# Fitting a minibinder to a halobacterial output domain

How does a small protein hold a surface where positive charges sit among greasy side chains? Charges pulled out of water need partners, while nonpolar groups need a close fit. This largely helical site on a halobacterial output domain-containing protein, from Halobacteriales, poses both problems.

Target sequence: MGGETLRRAGIRLEEASETVENGLISKRLARLADQCRSLADRDPDADQLARLETTIRSASRRLDGDVAVTVRRAGQDVVVYRDQRE

Starting binder, 93 residues: MNKKEILKQLVNQKYSILEKIDDLLYSPDFGSEEYVKQLDELEDEAFAYFKAIKKLVENNDASKKIRKKVKEIKEKKGDDLESIKELRKLVFN

Here is the predicted structure of the unmutated complex.
Amino acid sequence: MGGETLRRAGIRLEEASETVENGLISKRLARLADQCRSLADRDPDADQLARLETTIRSASRRLDGDVAVTVRRAGQDVVVYRDQRE
Amino acid sequence: MNKKEILKQLVNQKYSILEKIDDLLYSPDFGSEEYVKQLDELEDEAFAYFKAIKKLVENNDASKKIRKKVKEIKEKKGDDLESIKELRKLVFN
Repeated sequence: MGGETLRRAGIRLEEASETVENGLISKRLARLADQCRSLADRDPDADQLARLETTIRSASRRLDGDVAVTVRRAGQDVVVYRDQRE
Repeated sequence: MNKKEILKQLVNQKYSILEKIDDLLYSPDFGSEEYVKQLDELEDEAFAYFKAIKKLVENNDASKKIRKKVKEIKEKKGDDLESIKELRKLVFN
């Protein structure tokens, strides 16, 4: 039930990884997308979600424009997921 | 200290940094404060090495194959481990 929000974050991060022009940043974003999808299946604890949010926010600070907005929205999805479980 | 030897050194260092980034991305320390700090620092270092490689290749009549590969890396989202491995083969050949 709640995993849909994390899967949406993963989709946004995958889209961002396909859009960015730098291969290093693209790989970082693709890894984050994989982590969102993996955690969606495994009922992550609060520490795992906080770490996920932190890494998404850190990645967004290295970006600008529409790609940064997409990544920040993925971070918001993680916050929504965490809030739904409280 | 010739420019060809400098290029080899830069490409080796870039490759080493990219290996460390890969190791970090898949480490169990995901999301820690230290993880984020190390990742950001390694990425900044990797960017700086590629900038130096590009400048050296553009200013010093590197071989046509090497110049083409550096241009491809820039244009194809190719600043990654596999692409730098290929550049390394060209430079050390």

Every structure here is predicted, and every binding outcome is inferred from those structures, with nothing measured.

Each round alters the running best, which is at first the starting binder. Changes are always made to the binder, and the target's residues are identified as such.

## Round 1: Aspartate 40 to tryptophan

Q: What happens when helix 2 takes the change aspartate 40 to tryptophan?

A: A large predicted loss. Asp40 forms salt bridges with the target's Arg28 and Arg62, whereas the variant cannot be placed reliably on the target. A bulky neutral ring probably suits this pair of positive charges poorly.

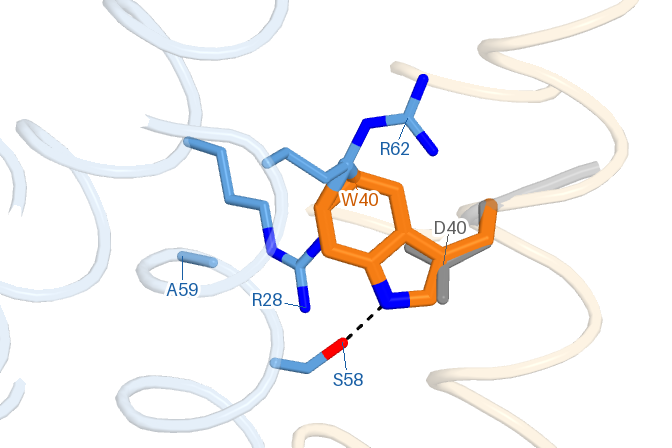
Aspartate 40 to tryptophan, with the old side chain gray, the new one orange, and target residues, including Arg28 and Arg62, blue. The close-ups each come from a single predicted structure, whose polar contacts are dashed; the text counts only contacts that most of the models share.

## Round 2: Aspartate 29 to valine, glutamate 43 to lysine, lysine 77 to leucine

Q: How do aspartate 29 to valine, glutamate 43 to lysine and lysine 77 to leucine fare together?

A: They bring a large predicted loss, leaving no trustworthy binding arrangement. Beforehand, Glu43 in helix 2 pairs with the target's Arg28 and Arg62. In the loops, Lys77 hydrogen-bonds to the target backbone at Glu18 and Val20, and Asp29 grazes the target's Arg51. Charge reversal beside two arginines is a plausible cause, though it is not tested alone.

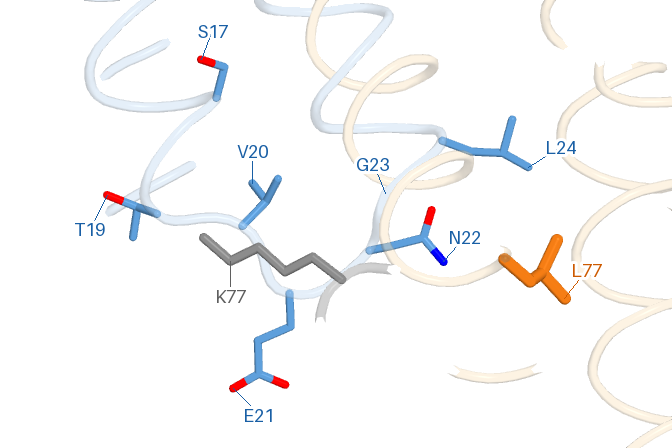
Lysine 77 to leucine, overlaid on the earlier design's pose, near the target's Val20 and Glu21.

## Round 3: Valine 36 to phenylalanine, aspartate 79 to asparagine

Q: What follows from valine 36 to phenylalanine with aspartate 79 to asparagine?

A: The predicted loss is large, and the binder's placement becomes uncertain. Val36 in helix 2 rests against the target's Thr55 and Ser58, while loop residue Asp79 only skims the target's Gly23 and Leu24. Phenylalanine may need more room than valine leaves.

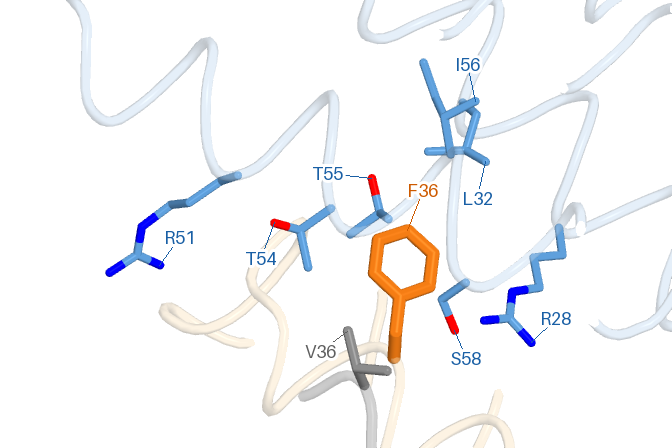
Valine 36 to phenylalanine, overlaid on the earlier design's pose, near the target's Thr55 and Ser58.

## Round 4: Aspartate 44 to tyrosine

Q: What does aspartate 44 to tyrosine do in helix 2?

A: It gives a predicted loss. A salt bridge to the target's Arg62 dwindles to a glancing contact, and the binder's Tyr35 leaves the target's Thr55. The ring apparently cannot make up for the missing charge.

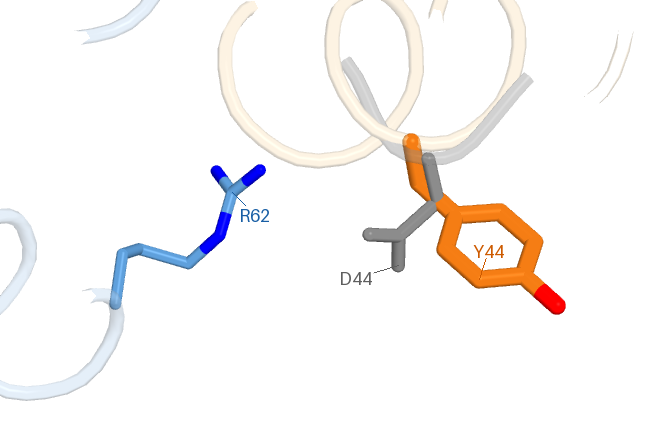
Aspartate 44 to tyrosine, beside the target's Arg62.

## Round 5: Phenylalanine 30 to tryptophan

Q: How does phenylalanine 30 to tryptophan fare in the loop after helix 1?

A: This is a predicted gain, and Trp30 joins the running best. Both rings touch the target's Gln35, Arg51 and Leu52, and the backbone hydrogen bond to that arginine persists. Tryptophan trades the target's Leu32 and Thr55 for its Leu39, while the binder's Glu43 picks up the target's Leu24. The broader ring may cover this partly nonpolar patch better.

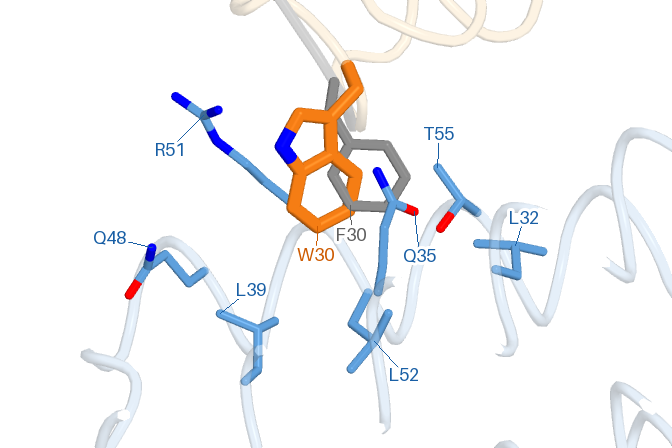
Phenylalanine 30 to tryptophan, among the target's Gln35, Leu39, Arg51 and Leu52.

## Round 6: Glutamate 43 to proline

Q: What comes of glutamate 43 to proline in helix 2?

A: A large predicted loss results, with no dependable model of the complex. Proline lacks the charge that pairs with the target's Arg28 and Arg62. It also lacks a backbone amide hydrogen, so it may disturb the helix.

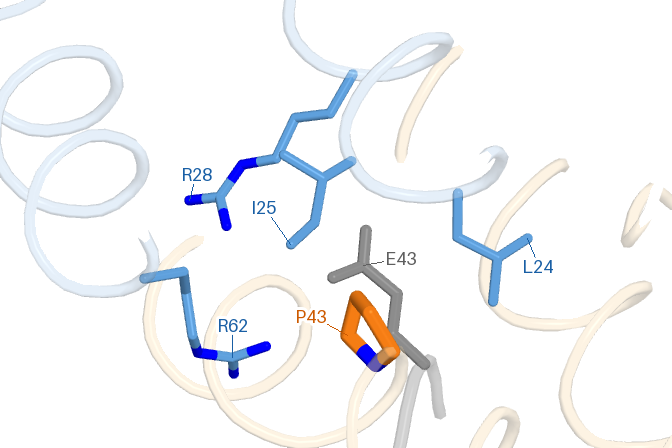
Glutamate 43 to proline, near the target's Leu24, Arg28 and Arg62.

## Round 7: Isoleucine 21 to alanine, lysine 77 to asparagine, aspartate 79 to asparagine

Q: What if isoleucine 21 to alanine accompanies lysine 77 to asparagine and aspartate 79 to asparagine?

A: The prediction is roughly unchanged, so the running best stays. Ala21 in helix 1 still touches the target's Leu24. Asn77 gives up the target's Val20 and Glu21, but Asn79 hydrogen-bonds to its Asn22 and lies against its Gly23 and Leu24. New and lost contacts may cancel.

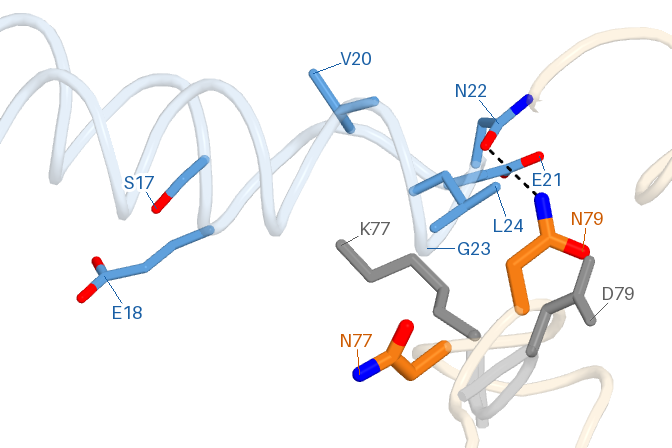
Lysine 77 to asparagine and aspartate 79 to asparagine, near the target's Val20, Asn22 and Gly23.

## Round 8: Glutamate 75 to lysine, aspartate 80 to glutamate

Q: Where do glutamate 75 to lysine in helix 3 and aspartate 80 to glutamate in helix 4 lead?

A: To a predicted gain, and both carry forward. Glu80 reaches the target's Leu24, where the shorter aspartate makes no lasting contact. Position 75 has none before or after. The binder's Lys76 now hydrogen-bonds to the target backbone at Ser17 and Val20, as the binder's Lys77 releases that valine and its Ile21 leaves the target's Leu24. Extra reach or a shifted loop could be responsible.

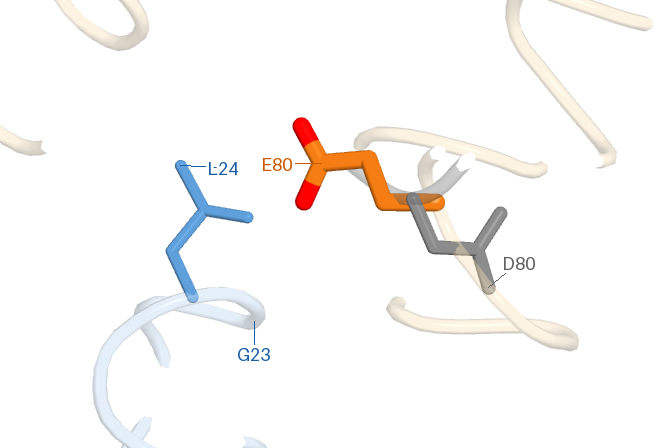
Aspartate 80 to glutamate, beside the target's Gly23 and Leu24.

## Round 9: Leucine 25 to phenylalanine, aspartate 29 to glutamate

Q: How does the design respond to leucine 25 to phenylalanine and aspartate 29 to glutamate?

A: It suffers a large predicted loss. Phe25 in helix 1 retains contact with the target's Lys27 and Arg28, but packing replaces the backbone hydrogen bond to its Arg31. Glu29 loses a faint contact with the target's Arg51. These small differences do not explain the size of the loss.

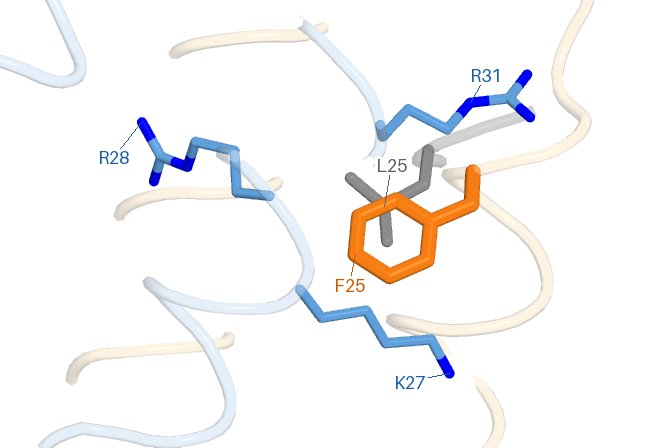
Leucine 25 to phenylalanine, beside the target's Lys27, Arg28 and Arg31.

## Round 10: Aspartate 22 to leucine, leucine 25 to methionine, glycine 31 to glutamate

Q: What about aspartate 22 to leucine, leucine 25 to methionine and glycine 31 to glutamate?

A: Together they cause a large predicted loss, and no convincing placement emerges. Helix 1 gives up the acid that pairs with the target's Lys27, along with the leucine lying against its Lys27 and Arg28. The following loop loses a flexible glycine. Any of these could contribute.

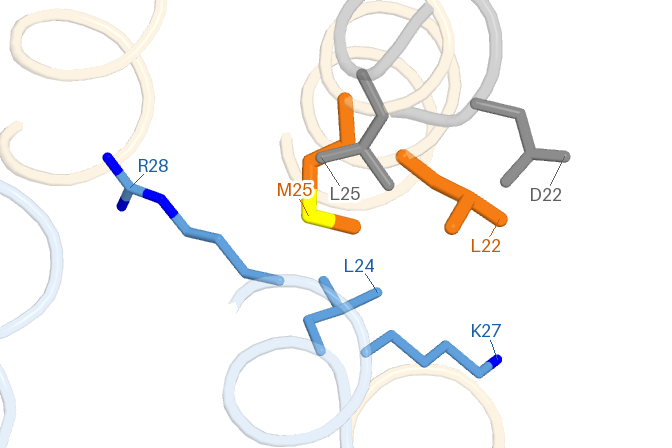
Leucine 25 to methionine and aspartate 22 to leucine, near the target's Leu24, Lys27 and Arg28.

## Round 11: Glutamate 43 to glutamine, lysine 76 to arginine, aspartate 79 to glutamate

Q: What is the effect of glutamate 43 to glutamine, lysine 76 to arginine and aspartate 79 to glutamate?

A: A loss is predicted. Gln43 hydrogen-bonds to the target's Arg28 and Leu24 backbone, but both salt bridges disappear. Arg76 drops the bonds to the target backbone, and Glu79 drops the salt bridge Asp79 has by now formed with the target's Lys27. The binder's Lys77 regains backbone bonds, apparently without compensating.

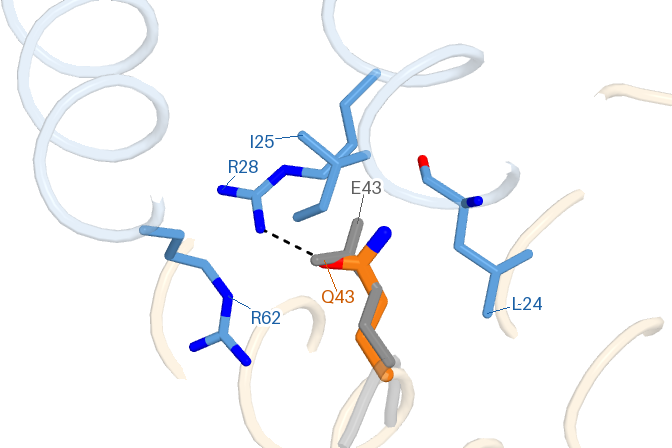
Glutamate 43 to glutamine, near the target's Leu24, Arg28 and Arg62.

## Round 12: Valine 36 to asparagine, aspartate 40 to glutamate

Q: How do valine 36 to asparagine and aspartate 40 to glutamate play out in helix 2?

A: The outcome is a large predicted loss. Asn36 keeps valine's partners. Glu40 touches the target's Arg62 and hydrogen-bonds to its Ser58, but forms neither of aspartate's salt bridges. Length may matter here as well as charge, although the newly polar position 36 could share the blame.

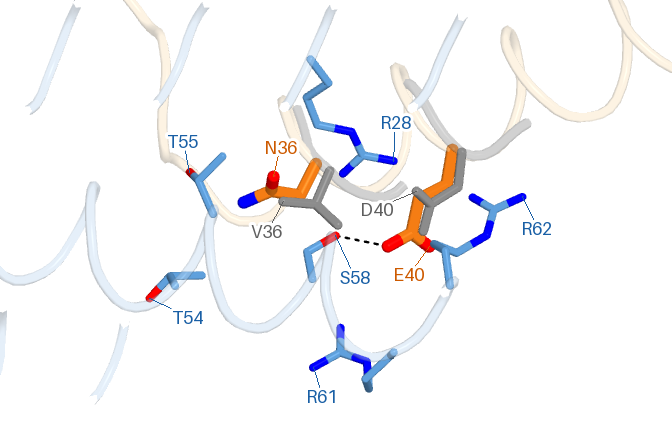
Aspartate 40 to glutamate and valine 36 to asparagine, near the target's Arg28, Thr55, Ser58 and Arg62.

## Round 13: Glutamate 43 to isoleucine, glutamate 80 to glutamine

Q: What do glutamate 43 to isoleucine and glutamate 80 to glutamine yield?

A: A predicted loss. Ile43 leans on the target's Leu24 and Arg62 in place of two salt bridges, and Gln80 only brushes that leucine. The binder's Asp29 gains a salt bridge to the target's Arg51, seemingly too little in return. Every variant replacing Glu43 fares worse, which suggests its charge matters.

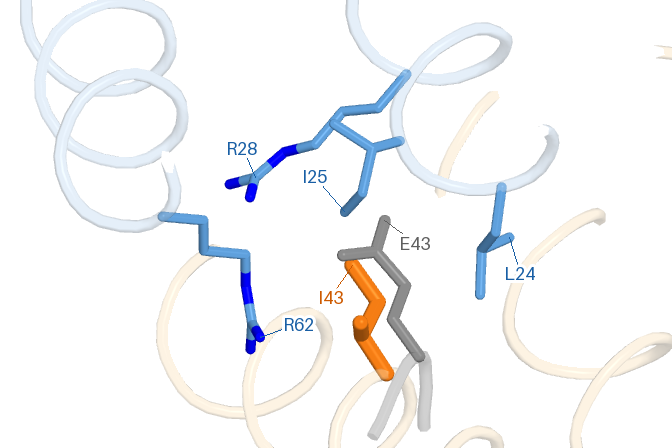
Glutamate 43 to isoleucine, near the target's Leu24, Arg28 and Arg62.

## Round 14: Glycine 31 to glutamate

Q: What does glycine 31 to glutamate do alone?

A: By itself it produces a predicted loss. Glu31 settles against the target's Arg51, which glycine hardly meets, but the binder's Trp30 loses its backbone hydrogen bond there. The binder's Tyr35 also leaves the target's Thr55. Glycine may allow a loop shape that supports both contacts.

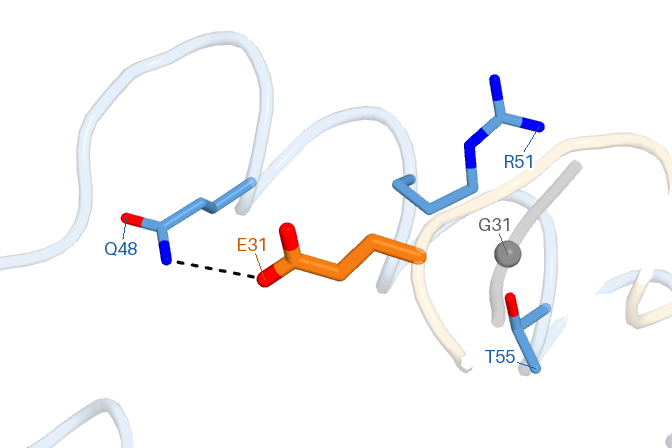
Glycine 31 to glutamate, near the target's Gln48, Arg51 and Thr55.

## Round 15: Leucine 18 to valine, tyrosine 26 to histidine, phenylalanine 47 to asparagine

Q: What follows from leucine 18 to valine, tyrosine 26 to histidine and phenylalanine 47 to asparagine?

A: A gain is predicted, and all three enter the running best. In helix 1, Val18 draws back from the target's Leu24 as the binder's Ile21 returns to it, and His26 keeps tyrosine's contact with the target's Arg31. In helix 2, Asn47 hydrogen-bonds to the target's Asn22, replacing a ring that no longer makes steady contact. That polar pairing may help, but its effect is not isolated.

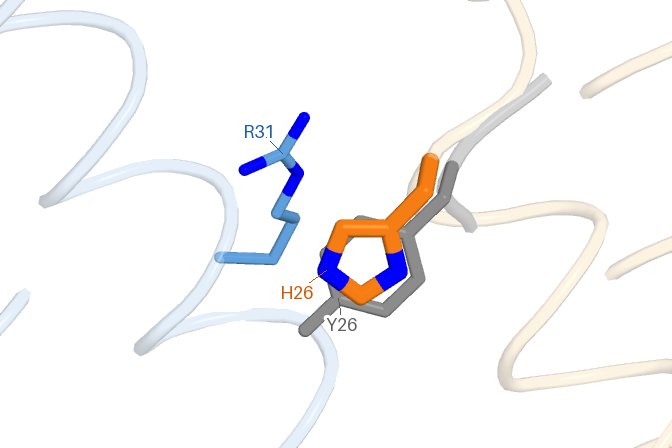
Tyrosine 26 to histidine, beside the target's Arg31.

## Round 16: Phenylalanine 50 to leucine, alanine 62 to proline, lysine 76 to glycine

Q: How do phenylalanine 50 to leucine, alanine 62 to proline and lysine 76 to glycine fare?

A: They add up to a predicted loss. Binder positions 50, in helix 2, and 62, in a loop, have no steady target contact either way. Lys76 bonds to the target backbone at Ser17, Glu18 and Val20, whereas Gly76 merely grazes the target's Asn22 and Gly23. Losing lysine's hydrogen-bond donors is a likely cause, though the other changes could affect the fold.

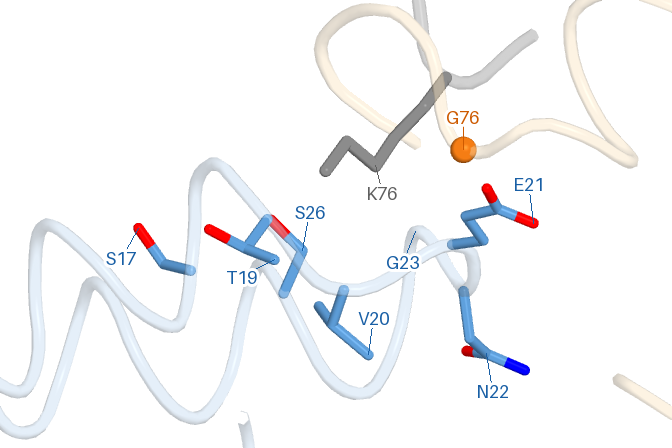
Lysine 76 to glycine, near the target's Ser17, Val20, Asn22 and Gly23.

## What this target wants

The overall best design carries the changes from rounds 5, 8 and 15, for a large predicted gain over the start and a confidently modelled interface.

Final sequence: MNKKEILKQLVNQKYSIVEKIDDLLHSPDWGSEEYVKQLDELEDEANAYFKAIKKLVENNDASKKIRKKVKEIKKKKGDELESIKELRKLVFN

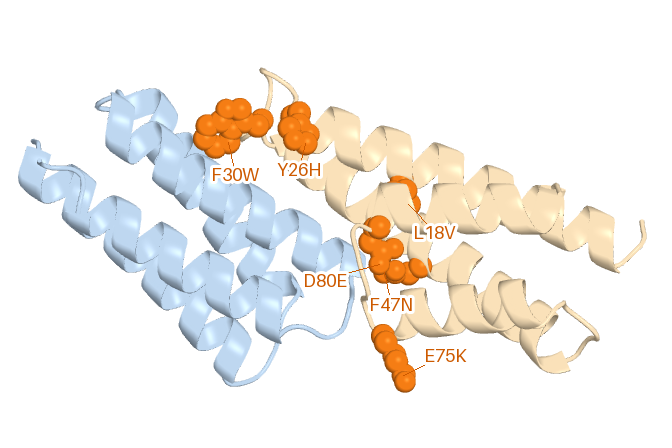
The final complex, with the target pale blue, the binder pale orange, and side chains that differ from the start as orange spheres.

The predictions favor an acidic face on binder helix 2, with Asp40 and Glu43 meeting the target's Arg28 and Arg62, and Asp44 also meeting the latter. The binder's Asp22 and Asp79 likewise pair with the target's Lys27.

Around these charges, the favored binder has a broad aromatic ring at 30, glycine at 31, and moderately sized nonpolar side chains at 25 and 36. It also offers Lys76 to the target backbone, Asn47 to the target's Asn22, and Ile21 and Glu80 to the target's Leu24. Of these, only positions 30 and 31 are tested alone.

The predictions argue against removing the helix 2 acids, putting proline among them, or placing glutamate at 31. More tentatively, they disfavor lengthening Asp40, replacing Lys76, and introducing phenylalanine at 25 or 36.